The binder covered a mostly helical patch on an Acinetobacter HD/PDEase domain-containing protein. Isoleucine, methionine and leucine side chains formed a nonpolar strip there, bordered by lysines and other polar residues.

Target sequence: MNTENNMDLLSKMIIFATIKHSGQVCKGGQPYILHPLAVMNQVVSIDAKIVAVSHDLLEDTDTTIDDLRTQGCSEQIIQAVVALTKSKNENRIDSAHRVSNNRLACEVKLADVAHNMDLSRLSTITDKDLKRVKEYKMVQLILENAKKNHWNNFQ

Starting design, an 83-residue minibinder: MKKKDRKAVKELALELIEVAKRLKQKKYAKLLEKFIKAGNVDDMEYFFDWYVDVLEDDDDEDVEDDYKEAASLYKKFDKIYFQ

The binder's second helix lay against target Ile93, Asp94, Leu141 and Ile142. Its third helix put aromatic rings on target Met138 and aspartates beside target Lys131 and Lys134. All structures and binding outcomes here were computed, not measured.

## Trial 1: positions 27 and 28

The Lys27→Ser, Tyr28→Asp variant was predicted to bind about as well as the starting design, which remained the baseline. In the binder's second helix, Lys27 had formed a salt bridge with target Asp94, and Tyr28 had rested on target Ile93. Ser27 only grazed target Asp94 and His97, and Asp28 hardly reached Ile93. These thinner contacts did not explain the even result.

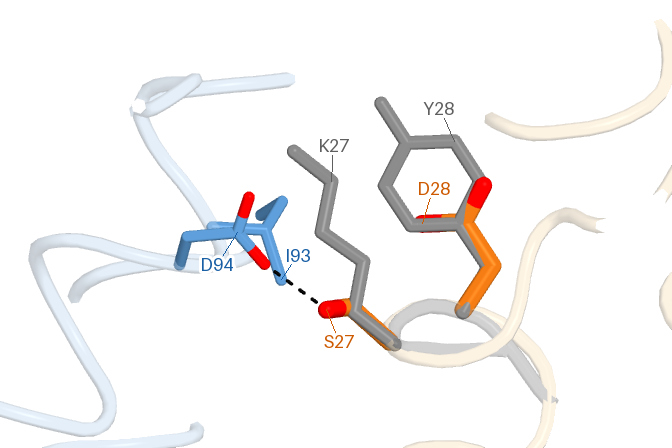
Lys27→Ser and Tyr28→Asp near target Ile93 and Asp94, with the old binder laid onto the new pose, old side chains gray, new ones orange and target residues blue. Here and below, any dashes link polar atoms that lie close in one sampled model; the text goes by what most predictions agree on, which may be fewer bonds.

## Trial 2: position 49

Applied to the baseline, Asp49→Thr was predicted to be detrimental to binding. Asp49, in the binder's third helix, had lain against target Lys134 and formed a salt bridge with it. The variant had no reliable bound structure, but a neutral threonine could not have kept that charge pairing, which probably explained the loss. Asp49 stayed.

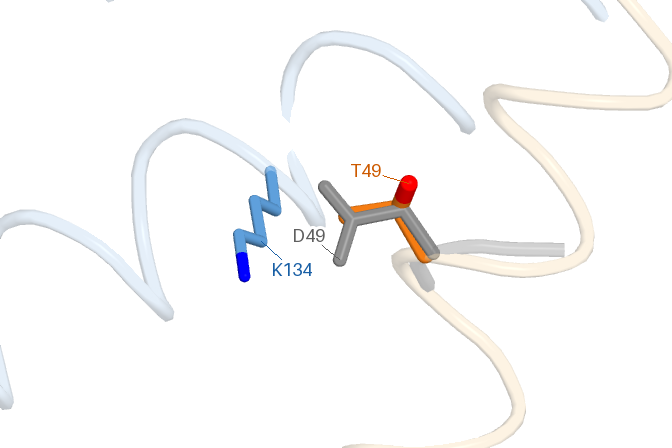
Asp49→Thr beside target Lys134.

## Trial 3: positions 35 and 49

With Phe35→Tyr and Asp49→Met, the modelled grip on the target was far looser, and neither was kept. Binder Phe35 had touched target Leu141, and Asp49 had paired with target Lys134. The variant could not be placed with any certainty. Removing the charge at 49 again may have hurt, as may adding a hydroxyl near a nonpolar leucine.

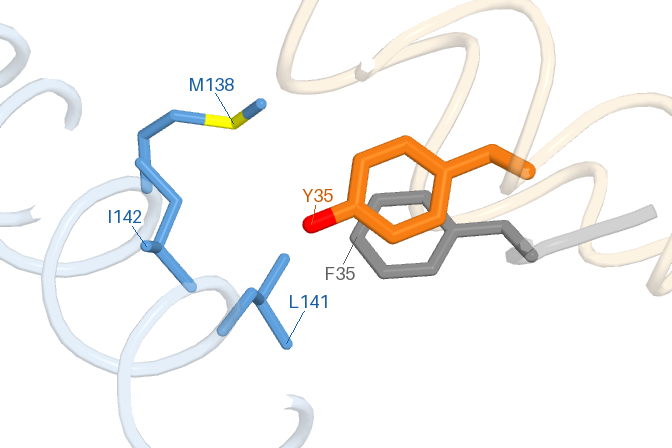
Phe35→Tyr with target Met138, Leu141 and Ile142.

## Trial 4: positions 31 and 57

Leu31→Trp and Asp57→Glu were evaluated together, and the predicted effect on binding was unfavorable. Binder Leu31 had sat against target Ile142, while Asp57 had formed a salt bridge with target Lys131. No dependable complex emerged to show new contacts. Tryptophan may have been too bulky, or the longer glutamate may have misplaced its charge. The baseline was unchanged.

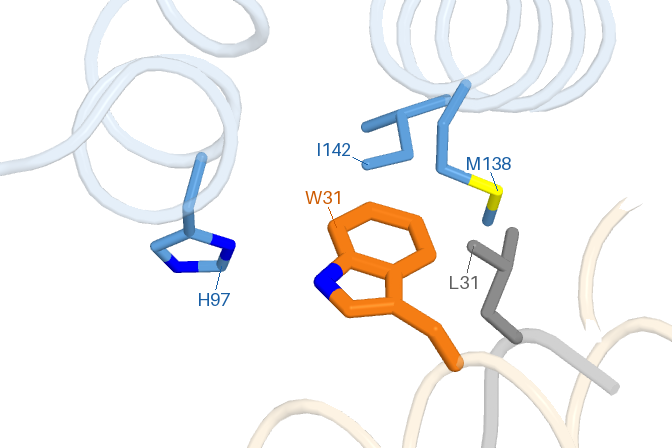
Leu31→Trp with target His97, Met138 and Ile142.

## Trial 5: positions 27 and 35

Under Lys27→Ser and Phe35→Leu, predicted binding was greatly improved, and this variant became the baseline. In place of the lysine's salt bridge, Ser27 nestled against target Ile93 and Asp94, hydrogen-bonded to Asp94 and made a backbone hydrogen bond to target His97. Leu35 kept the phenylalanine's contact with target Leu141. Elsewhere, binder Lys30, Tyr46 and Trp50 gained contacts with target His97, Met138 and Lys134, respectively.

The smaller side chains plausibly let the helices settle closer, though neither could be credited alone. Ser27 had made only glancing contacts in trial 1, so its fit appeared to depend on the residues around it.

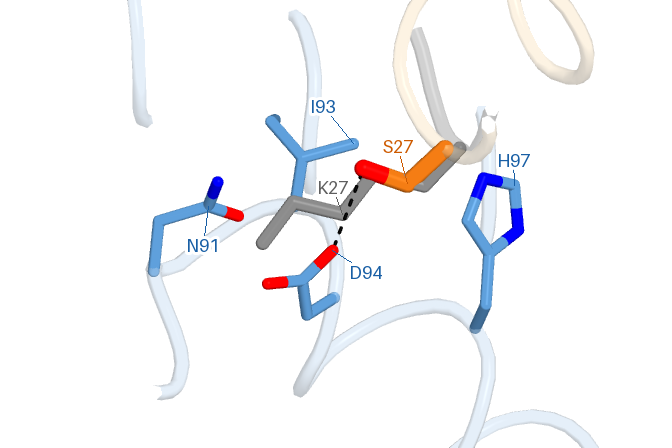
Lys27→Ser with target Asn91, Ile93, Asp94 and His97, the old binder laid onto the new pose.

## Trial 6: positions 28 and 50

The Tyr28→Asn, Trp50→Asn variant was predicted to bind far worse and was dropped. In the baseline, Tyr28 lay on target Asn91 and Ile93 and hydrogen-bonded to Asn91. Trp50 spanned target Ile93, Lys134, Glu135 and Met138, with a hydrogen bond to Glu135. The variant's position was unresolved, but small polar asparagines were unlikely to cover the same surface as these rings.

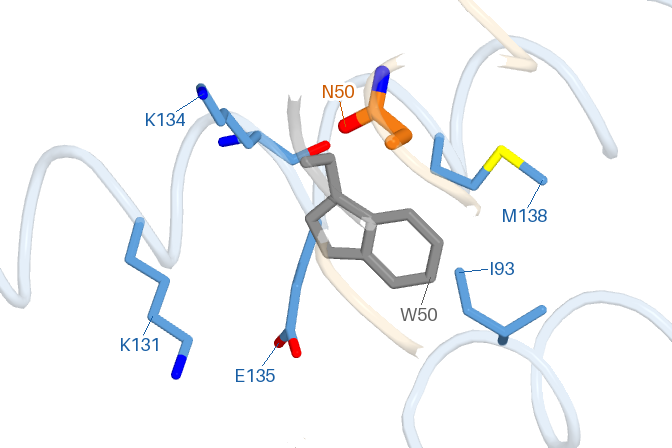
Trp50→Asn with target Ile93, Lys131, Lys134, Glu135 and Met138.

## Trial 7: positions 46 and 47

Together, Tyr46→Gln and Phe47→Ser were predicted to be strongly detrimental to binding, and the baseline stood. In the third helix, binder Tyr46 had contacted target Lys134, Lys137 and Met138, whereas Gln46 kept only Lys137. Ser47 still met Met138, but offered much less nonpolar surface than phenylalanine. Binder Tyr28 also lost its hydrogen bond to target Asn91 and its contact with Ile93, and binder Asp49 no longer lay against Lys134, suggesting a wider shift of the interface.

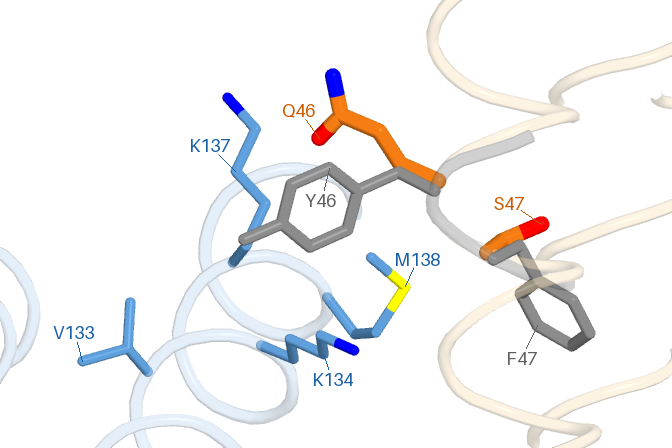
Tyr46→Gln and Phe47→Ser with target Val133, Lys134, Lys137 and Met138.

## Trial 8: position 43

The Asp43→Gly variant's computed grip was looser than the baseline's, so it was set aside. Asp43, in the binder's third helix, had leaned on target Leu141, which glycine scarcely reached. A turn away, binder Tyr46 lost contact with target Lys134 and Met138. In this background, the flexible glycine may have disturbed how the tyrosine sat.

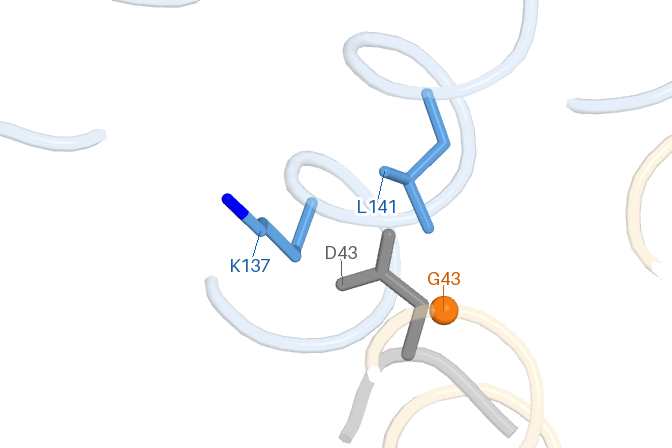
Asp43→Gly with target Lys137 and Leu141.

## Trial 9: position 46

Tyr46→Ala was evaluated alone, and the prediction for binding was favorable, making it part of the baseline. The tyrosine had covered target Lys134, Lys137 and Met138, while alanine only brushed Met138, so the contacts did not explain the gain. Alanine's preference for helices, or relief of crowding, may have helped. Since the ring proved dispensable, the loss in trial 7 may have come from Ser47 or from glutamine itself.

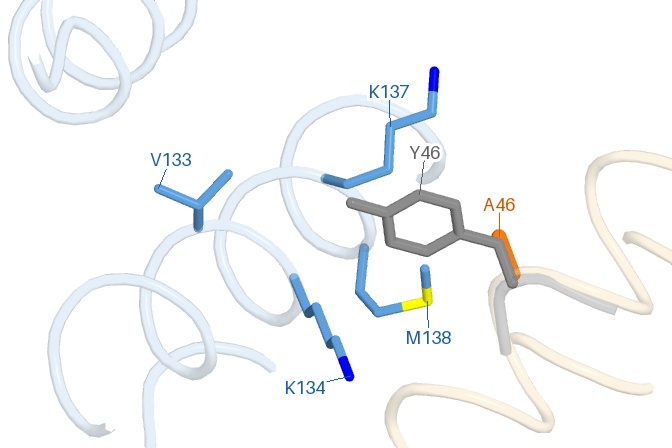
Tyr46→Ala with target Val133, Lys134, Lys137 and Met138.

## Trial 10: position 82

Under Phe82→Asn, predicted binding was preserved. Neither side chain at this position in the binder's fourth helix made lasting contact with the target, which was consistent with the neutral result. The replacement was not carried forward.

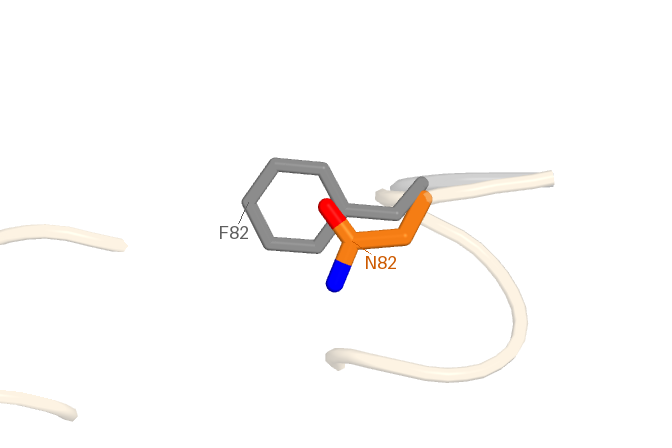
Phe82→Asn, with no target residue near enough to be drawn.

## Trial 11: positions 27 and 35

The Ser27→Leu, Leu35→Phe variant was predicted to bind far worse and was not kept. Leu27 touched target His97 but lacked the serine's hydrogen bonds and its fit against target Ile93 and Asp94. Phe35 reached target Met138 as well as Leu141. Binder Lys30 came away from His97, and binder Trp50 lost its hydrogen bond to target Glu135. As in trial 5, smaller residues seemed to seat this helix better, although the two positions again changed together.

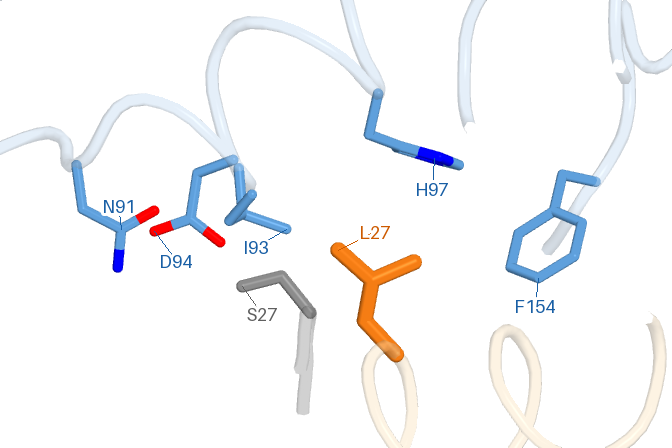
Ser27→Leu with target Asn91, Ile93, Asp94, His97 and Phe154.

## Trial 12: positions 34 and 43

Applied together, Lys34→Met and Asp43→Gly were predicted to be beneficial for binding, and both entered the baseline. In the binder's second helix, Lys34 had only skimmed target Asn145, whereas Met34 lay against both Asn145 and target Ile142. Gly43 again gave up most of the contact with target Leu141.

A flexible, uncharged methionine plausibly suited this end of the nonpolar strip. Glycine had been unfavorable in trial 8, but binder Tyr46 had since become alanine, so it may no longer have carried the same cost.

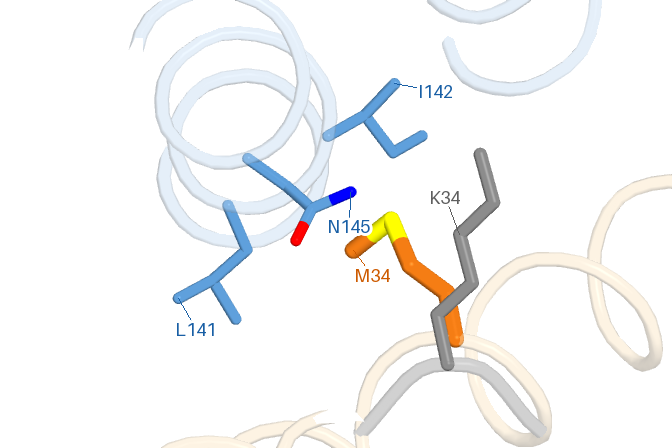
Lys34→Met with target Leu141, Ile142 and Asn145.

## Trial 13: positions 34 and 57

With Met34→Trp and Asp57→Trp, the predicted grip was far looser, and both were discarded. Trp34 kept the methionine's contacts with target Ile142 and Asn145 and added target His97. Trp57 rested on target Lys131 but could not form the aspartate's salt bridge. The lost charge pair, the bulk of the rings, or both could have been responsible.

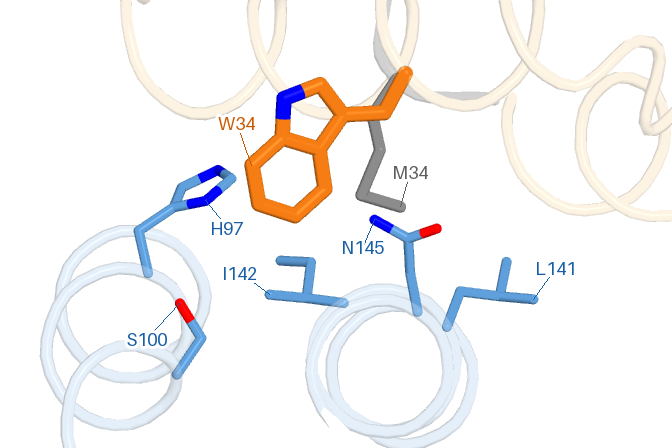
Met34→Trp with target His97, Ser100, Leu141, Ile142 and Asn145.

## Trial 14: position 50

Trp50→Lys was evaluated alone, and the computed effect on binding was strongly unfavorable. Lysine still reached target Lys134, Glu135 and Met138, but lost the contact with target Ile93 and the hydrogen bond to Glu135. Binder Tyr28 also parted from target Asn91. A slender charged chain apparently could not bridge Ile93 and Met138 as the broad indole had. Trp50 stayed.

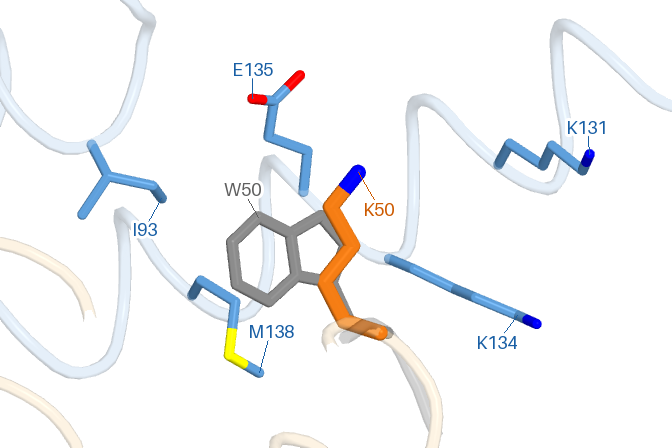
Trp50→Lys with target Ile93, Lys131, Lys134, Glu135 and Met138.

## Trial 15: positions 27 and 47

Under Ser27→Glu and Phe47→Glu, predicted binding was severely impaired, and the baseline was retained. Binder Ser27 had hydrogen-bonded to target Asp94, and Phe47 had covered target Met138. With no trustworthy bound structure, the cause could only be inferred: Glu27 might have been repelled by Asp94, and Glu47 would have put a charge against nonpolar methionine.

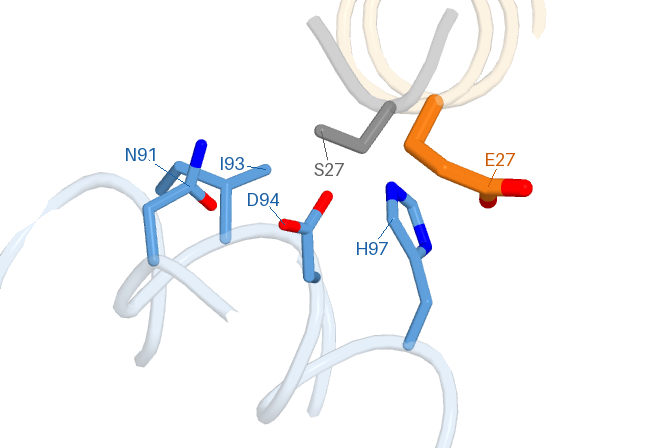
Ser27→Glu with target Asn91, Ile93, Asp94 and His97, the variant laid onto the earlier design's pose.

## Trial 16: positions 30 and 40

The Lys30→Gln, Asn40→Ile variant was predicted to bind far worse and was not adopted. Binder Lys30 had lain along target His97, while Asn40, in a binder loop, had only just reached target Leu141. How the variant sat on the target was uncertain. Glutamine may have fitted the histidine less well, or branched isoleucine may have strained the loop.

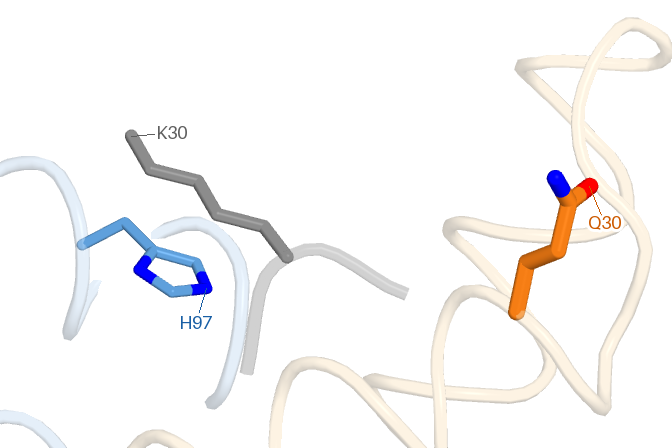
Lys30→Gln beside target His97, the variant laid onto the earlier design's pose.

## The best design and what the target favored

The best design was the trial 12 variant, carrying Lys27→Ser, Lys34→Met, Phe35→Leu, Asp43→Gly and Tyr46→Ala. It was predicted to bind far better than the starting design, and its interface was modelled with confidence.

Final sequence: MKKKDRKAVKELALELIEVAKRLKQKSYAKLLEMLIKAGNVDGMEAFFDWYVDVLEDDDDEDVEDDYKEAASLYKKFDKIYFQ

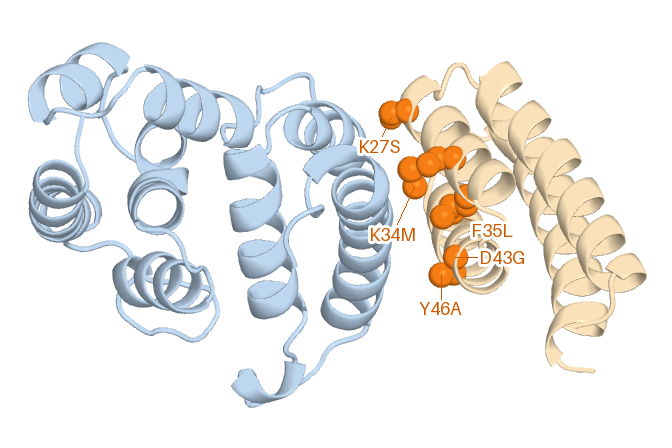
The whole final complex, with the target pale blue, the binder pale orange and side chains that differ from the start as orange spheres.

On the binder's second helix, the predictions favored a small hydrogen-bonding serine at 27, beside target Asp94 and His97, combined with leucine at 35 on target Leu141. Binder Tyr28 covered target Asn91 and Ile93, and Lys30 lay on His97. Medium-sized nonpolar residues, Leu31 and Met34, suited the surface around target Ile142.

On the third helix, they favored Trp50 bridging target Ile93 and Met138, with Phe47 also on Met138. Binder Asp49 and Asp53 supplied negative charge opposite target Lys134, as did Asp57 opposite target Lys131. Single replacements supported Trp50, Asp49 and the small Ala46 most directly. The other preferences rested on paired replacements or contacts alone, and Gly43 was carried forward only alongside Met34 and Ala46.

The predictions argued against removing the ring at 50 or the charge at 49. Less directly, they argued against leucine or glutamate at 27, polar residues at 47, and tryptophan at 31, 34 or 57.